# Fitting a nanobody to a WGR domain-containing protein

A phenylalanine sits in a loop of this target, with an aspartate on one side and a glutamate on the other, so a binder meets a greasy ring and negative charge side by side. The target is a WGR domain-containing protein from Lysobacter maris, possibly just one domain of it, and the binder was a 116-residue nanobody.

Target sequence: MAPGKGEHFATRDIYIDYDFEEVTYRWDHRLRRIYVRFYGEIESPGAVPHDNRPFTDALRFGREITRGDYERGFPRG

Starting nanobody: QVQLQESGGGLVQAGGSLRLSCVASGRIDSDSSMVWFRQAPGKERKFVAAIRLEKIRYAESVKGRFTISRDNAKNTVHLQMNSLKPEDTAVYYCHSENLRRFLDYWGKGTQVTVSS

Predicted complex (target, then binder):
Amino acid sequence: MAPGKGEHFATRDIYIDYDFEEVTYRWDHRLRRIYVRFYGEIESPGAVPHDNRPFTDALRFGREITRGDYERGFPRG
Amino acid sequence: QVQLQESGGGLVQAGGSLRLSCVASGRIDSDSSMVWFRQAPGKERKFVAAIRLEKIRYAESVKGRFTISRDNAKNTVHLQMNSLKPEDTAVYYCHSENLRRFLDYWGKGTQVTVSS
């Protein structure tokens, strides 16, 4: 599912853990931007494009997590 | 730049098996993902299977029939395709991706045709 296609993408932020690639994502619904945070790192600067295939894979194969989980970072320790 | 080359495609009757291989011409990082996609005529390219480190993912339509494996020493990934169906007919593409390094490579594809 591409970002912005479901009504929940318009109304709230979404956080995804995609453990296959050891990466997490944040959807900012107000700015309509995708941010990336690799395991063991802080959030990367700058947004990624909406048609970013790794983010699309994360939506399909990853799991939704909370803001708190995203902010604490992965891996869980 | 790394080149990916697929092989092992061909014509096979339904119920048969094929083994695809994808060989990289240069070094692929051990933490890169290796992915098989397929594209049927008139349709968009679809995910089939992926392997990264010890983790494997399959499209639901191929679970139990297809097996992905990787030989890092030979820079090769394989797709063993069993119990083939006409719906599996497609060009199969190998893809390598390293998200942290912003690297990705595509093969040129190999045709698989499954006759009823």
């Amino acid at each position: 599912m591409a970002p912005g296609k479901g009504e929940h993408f318009a109304t709230r932020d979404i956080y995804i853990d995609y453990d296959f690639e050891e990466v997490t994502y944040r959807w900012d619904h107000r700015l309509r931007r995708i941010y990336v945070r690799f395991y063991g790192e802080i959030e990367s600067p700058g947004a990624v494009p909406h048609d970013n295939r790794p983010f699309t894979d994360a939506l399909r194969f990853g799991r939704e997590i909370t803001r708190g989980d995203y902010e604490r970072g992965f891996p869980r320790g | 730049q790394v080149q990916l080359q697929e092989s092992g495609g061909g014509l096979v009757q339904a119920g048969g098996s094929l083994r695809l291989s994808c060989v990289a011409s240069g070094r692929i990082d051990s933490d890169s993902s290796m992915v098989w996609f397929r594209q049927a005529p008139g349709k968009e390219r679809k995910f089939v299977a992926a392997i990264r480190l010890e983790k494997i993912r399959y499209a639901e339509s191929v679970k139990g029939r297809f097996t992905i494996s990787r030989d890092n020493a030979k820079n090769t990934v394989h797709l063993q395709m069993n119990s083939l169906k006409p719906e599996d007919t497609a060009v199969y593409y190998c893809h390598s991706e390293n998200l942290r390094r912003f690297l990705d490579y595509w093969g040129k594809g190999t045709q698989v045709t499954v006759s009823s």

All structures and binding effects here were computed, not measured in a laboratory. Numbering runs sequentially along each chain and follows no antibody scheme.

That phenylalanine is the target's F20, flanked by D19 and E21. The nanobody's CDR1 and CDR2 met this loop, its CDR3 reached the target's F38, E41, R53 and P54, and its framework lay against the target's R53 and F61. In each trial, a script made a few swaps in the running best, initially the starting nanobody.

## Trial 1: S33A and R57L

The binder's S33, in CDR1, hydrogen-bonded to the target's E21. Its R57, in CDR2, formed a salt bridge with the target's D19 and rested on F20. For the S33A and R57L variant, predicted affinity rose, and it became the running best.

A33 now packed against the target's F20, and L57 against Y18, F20 and F61. Two polar bonds had given way to nonpolar contact, which probably suited this aromatic patch, though neither swap was tested alone.

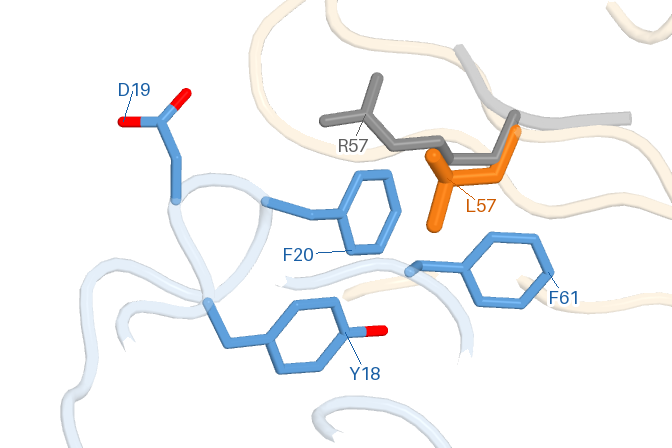
R57L beside the target's Y18, D19, F20 and F61, with the old side chain gray, the new one orange and target residues blue. These views use one predicted model apiece and draw its polar contacts as dashes; the description keeps to bonds found in a majority of the models.

## Trial 2: A50F, L53E and L57G

In the binder's CDR2, A50 lay against the target's F20, L53 grazed E22, and L57 covered Y18, F20 and F61. Together, these swaps pushed predicted binding sharply downward, and they were dropped.

No reliable bound arrangement emerged. Plausibly, phenylalanine crowded F20, glutamate repelled E22, or glycine left the aromatic patch bare.

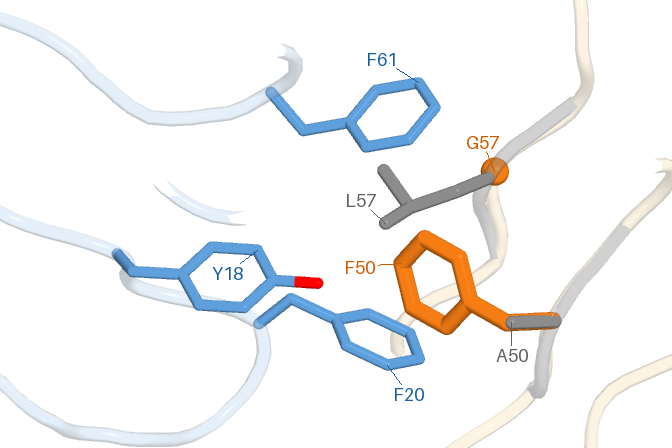
L57G and A50F, overlaid on the earlier design's pose, with the target's Y18, F20 and F61.

## Trial 3: I51V, R52Y and L99N

The binder's I51 only brushed the target's F20. R52 packed along F20, E21 and E22, hydrogen-bonding to the F20 backbone and forming salt bridges with both glutamates. L99, in CDR3, contacted the target's E21, F38 and P54. Carrying these swaps, the binder formed a weaker predicted interaction than the running best, which stayed in place.

V51 remained peripheral, while Y52 kept the packing but lost the hydrogen bond and both bridges. N99 left E21, stayed on F38 and P54, and hydrogen-bonded to the target's Y25. Elsewhere, the binder's K55 gained a bridge to E22, but A33 slipped off F20, L57 left Y18, and R100 lost its hydrogen bond to the Y39 backbone. The new bonds apparently could not repay these losses.

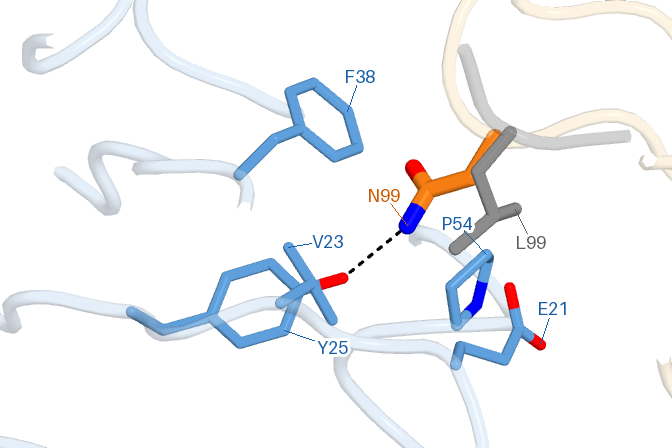
L99N among the target's E21, V23, Y25, F38 and P54.

## Trial 4: A50Y and I56Y

Both CDR2 positions were near the target's F20, with A50 pressed against it and I56 just skimming it. The variant was predicted to bind far less tightly than the running best and was discarded.

Its placement on the target was uncertain. A second design with a ring at position 50 had fared badly, suggesting little room there, although both carried other swaps.

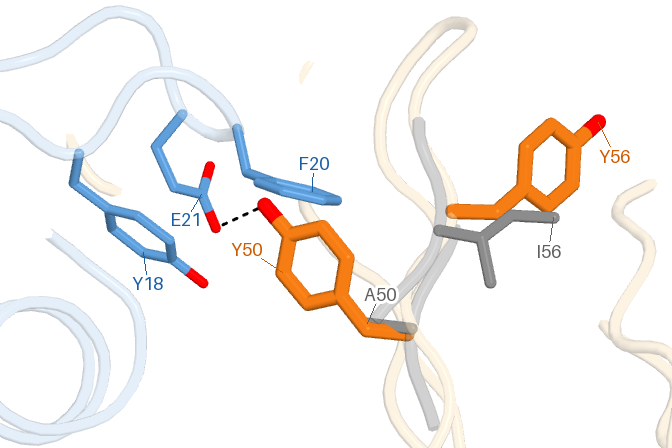
A50Y and I56Y with the target's Y18, F20 and E21.

## Trial 5: L57V and A59K

The binder's L57 spanned the target's Y18, F20 and F61, while A59 had marginal contact with the target's R60. Following these swaps, the binder was expected to hold the target less tightly, so neither was kept.

V57 retained F20 and F61 but lost Y18, probably because valine is shorter. K59 made little contact, though it put a positive charge near R60. The binder's R100 also shifted, trading its bonds to the target's Y39 and E41 for hydrogen bonds to the backbone of E21 and E22.

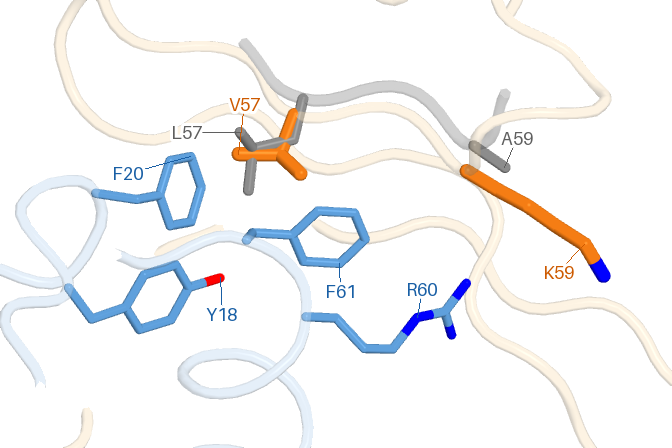
L57V and A59K with the target's Y18, F20, R60 and F61.

## Trial 6: Y58F, E97L and F102G

The binder's Y58 lightly touched the target's F61. In CDR3, E97 formed a salt bridge with the target's R53 but also sat near the like-charged E21, and F102 had no lasting contact. Carrying these swaps, the modelled complex appeared more stable, and the variant became the running best.

F58 still only brushed F61, G102 made no lasting contact, and L97 grazed E21, R53 and P54. Relief of repulsion from E21 may have outweighed the lost bridge, a reminder to look at every neighbor of a charge. The other two swaps could also have contributed.

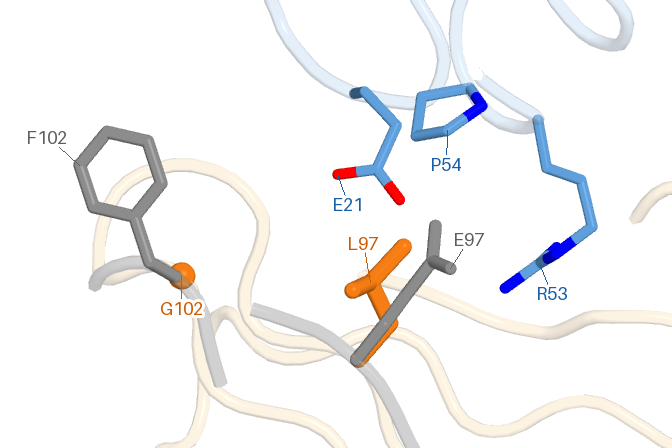
E97L and F102G with the target's E21, R53 and P54.

## Trial 7: I56T and D104E

The binder's I56 skimmed the target's F20, and D104, in CDR3, had no regular partner. For this variant, predicted affinity stayed about level, and the running best was retained.

T56 touched F20 just as lightly, and E104 only just reached the target's R53. Both positions seemed too peripheral for these modest changes to matter.

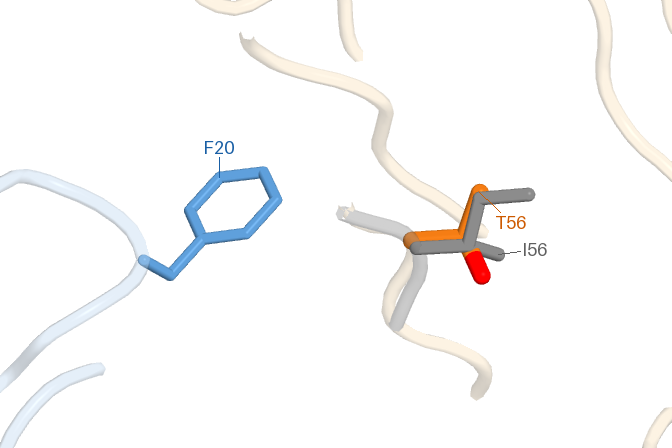
I56T beside the target's F20.

## Trial 8: L57W and A59D

The binder's L57 lay across the target's Y18, F20 and F61, with A59 at the fringe of R60. This pair drove predicted binding steeply downward and was set aside.

No dependable pose was found. Aspartate might have complemented R60, but tryptophan may have been too bulky for a space that leucine fitted.

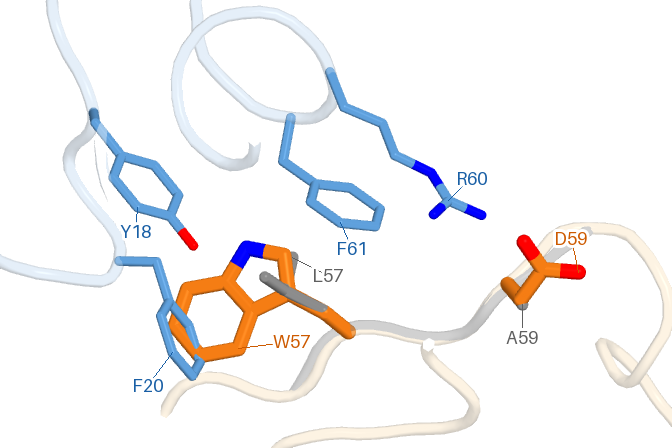
L57W and A59D, overlaid on the earlier design's pose, with the target's Y18, F20, R60 and F61.

## Trial 9: A33F, F58V and L99M

The binder's A33 packed on the target's F20, F58 brushed F61, and L99 nestled among E21, V23, F38 and P54. With these swaps, the binder's predicted interaction was much weaker than that of the running best, and they were not kept.

The variant had no convincing bound position. All three new residues were hydrophobic, so shape was a likelier problem than polarity, perhaps because a ring at position 33 crowded F20.

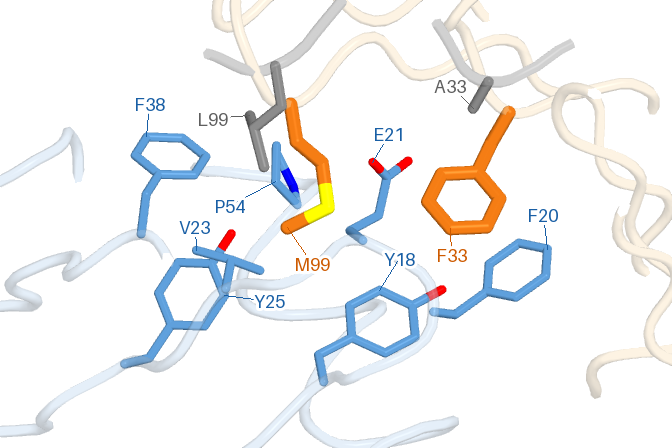
L99M and A33F with the target's Y18, F20, E21, V23, Y25, F38 and P54.

## Trial 10: I56T and N98H

The binder's I56 lay at the edge of the target's F20, and N98, in CDR3, made no persistent contact. The variant was predicted to bind about as tightly as the running best and did not replace it.

T56 again skimmed F20, and H98 found no partner. Two level results suggested that position 56 tolerated threonine.

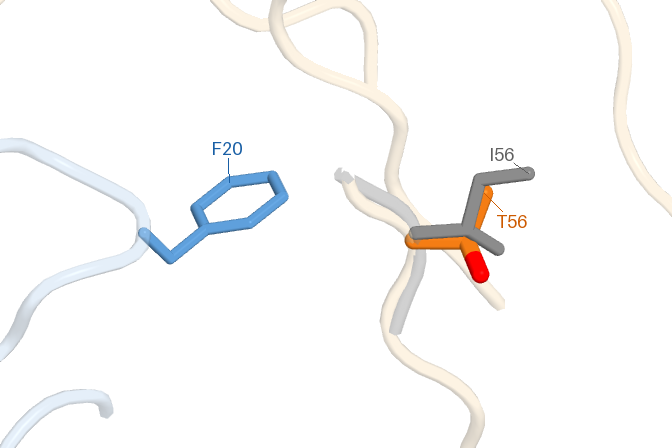
I56T next to the target's F20.

## Trial 11: A33K, L97I and R100I

The binder's A33 sat against the target's F20, and L97 grazed E21, R53 and P54. R100 packed on the target's F38 and formed a salt bridge with E41. Following these swaps, the binder was expected to bind far less tightly, so the running best stood.

The new contacts could not be modelled with confidence. Isoleucine at 100 could not supply the charge that paired with E41, and lysine at 33 may have been too long, despite the acidic residues nearby. The part played by L97I was unclear.

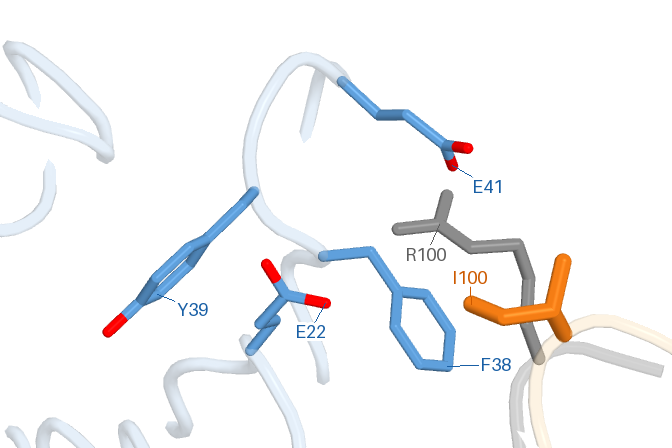
R100I, overlaid on the earlier design's pose, with the target's E22, F38, Y39 and E41.

## Trial 12: D29L and D104E

Neither the binder's D29, in CDR1, nor its D104 touched the target consistently. Carrying both swaps, the modelled complex appeared about as stable as the running best, which was kept.

L29 and E104 also stayed clear, so the added hydrophobic side chain apparently had nothing to bury itself against.

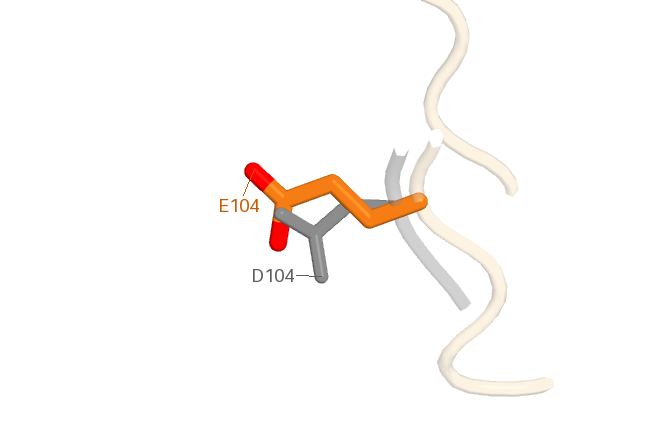
D104E, with no target residue close enough to be drawn.

## Trial 13: K55R and L57K

The binder's K55, in CDR2, hydrogen-bonded to the backbone of the target's D19 and leaned on F20, while L57 contacted Y18, F20 and F61. For this variant, predicted affinity fell, and the swaps were dropped.

R55 packed on D19 and F20 and gained a salt bridge to D19, but lost the backbone bond. K57 kept F20 and F61 and missed Y18, as valine had. A charged residue on this aromatic patch probably cost more than the new bridge returned.

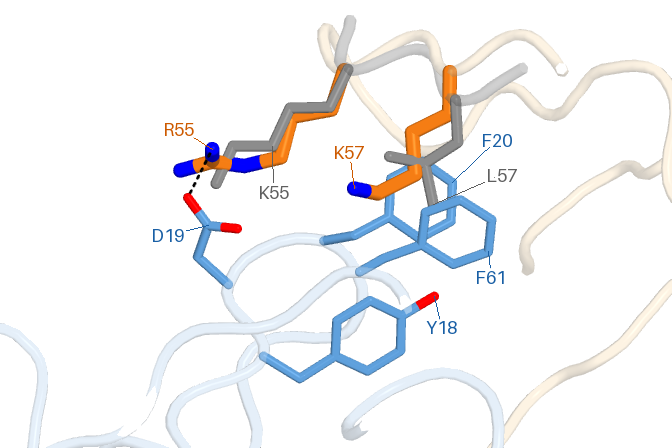
L57K and K55R with the target's Y18, D19, F20 and F61.

## Trial 14: A33V and F58L

The binder's A33 rested on the target's F20, and F58 made glancing contact with F61. These swaps pushed predicted binding strongly downward and were not carried forward.

V33 touched both F20 and E21, while L58 lost steady contact. The binder's R52 lost its salt bridge to the target's E21, and L99 stopped packing on that residue. Even valine's small extra bulk may have disturbed E21, though losing the ring at 58 could also have mattered.

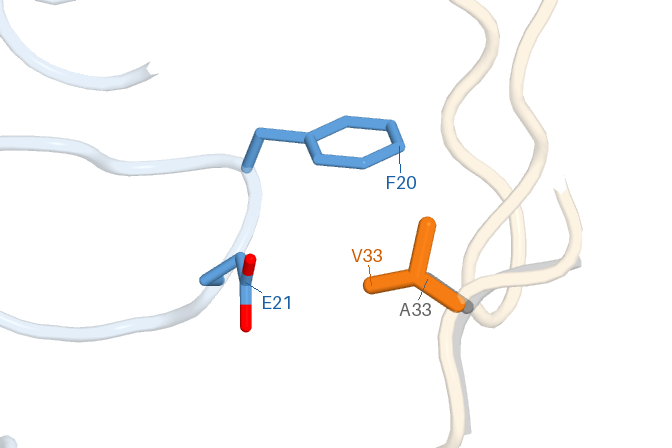
A33V beside the target's F20 and E21.

## Trial 15: A33M, L53E and L99F

The binder's A33 met the target's F20, its L53 skimmed E22, and its L99 sat among E21, V23, F38 and P54. Carrying these swaps, the binder formed a far weaker predicted interaction than the running best, which remained unchanged.

No trustworthy pose resulted. Crowding at 33 or 99 and repulsion between the binder's E53 and the target's E22 were all plausible, and could not be separated.

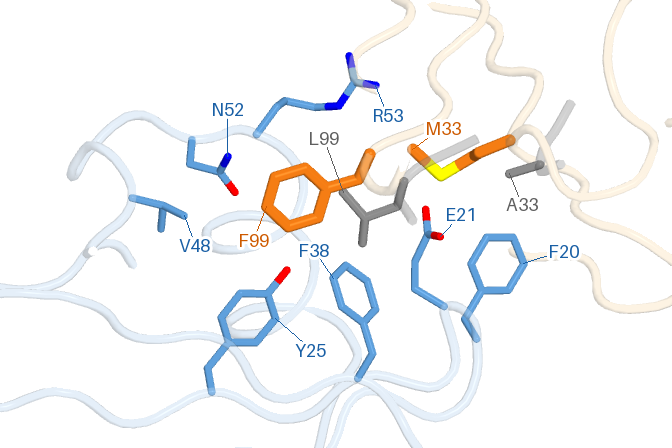
L99F and A33M with the target's F20, E21, Y25, F38, V48, N52 and R53.

## Trial 16: I51L and R52E

The binder's I51 grazed the target's F20. R52 hydrogen-bonded to the F20 backbone, packed along F20, E21 and E22, and bridged both glutamates. The variant was predicted to bind much less tightly than the running best and was discarded.

Its bound arrangement was unresolved. R52E put a negative charge against two others, making it the likelier cause. This fitted the milder decline in trial 3, where tyrosine only removed the positive charge.

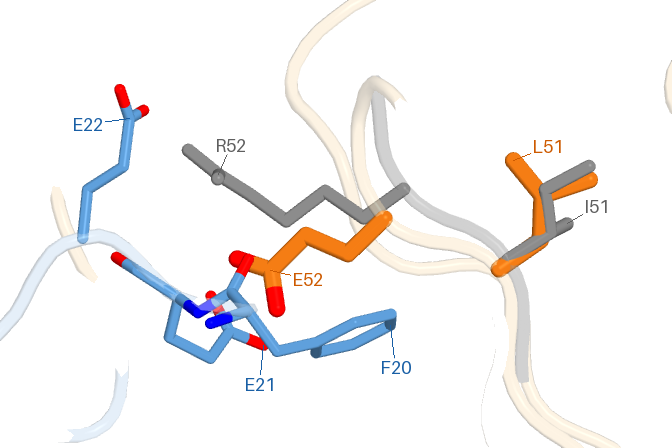
R52E and I51L, overlaid on the earlier design's pose, with the target's F20, E21 and E22.

## The final design

The best design overall came from trial 6 and carried S33A, R57L, Y58F, E97L and F102G. Its predicted binding was far better than that of the starting nanobody, and its interface was modelled with confidence.

Final nanobody: QVQLQESGGGLVQAGGSLRLSCVASGRIDSDSAMVWFRQAPGKERKFVAAIRLEKILFAESVKGRFTISRDNAKNTVHLQMNSLKPEDTAVYYCHSLNLRRGLDYWGKGTQVTVSS

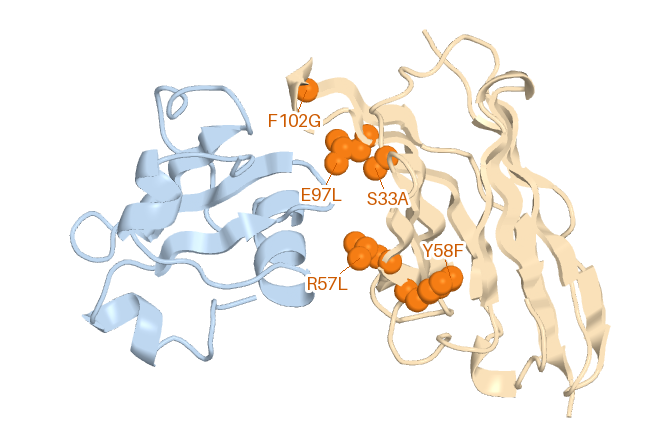
The whole final complex, with the target pale blue, the binder pale orange and the side chains that differ from the start as orange spheres.

## What this target wants from a binder

The predictions favor a close, largely nonpolar fit around the target's F20: alanine at binder positions 33 and 50, and leucine at 57 to reach Y18, F20 and F61 together. They also favor keeping the binder's L99 against the target's V23, F38 and P54.

Around that core, they favor positive side chains, with the binder's R52 facing E21 and E22, R100 facing E41, and K55 bonding to the D19 backbone. A neutral leucine at 97 was part of an improved design, despite costing a salt bridge. The binder's F37 and H95 against the target's R53, and its F47 against F61, completed the interface but were never varied.

The predictions argue against residues larger than alanine at 33 or 50, against glycine, valine, tryptophan or charge at 57, against losing the ring at 58, and against acidic residues near the target's E21 and E22. Because swaps always came in groups, these preferences are inferences from recurring patterns.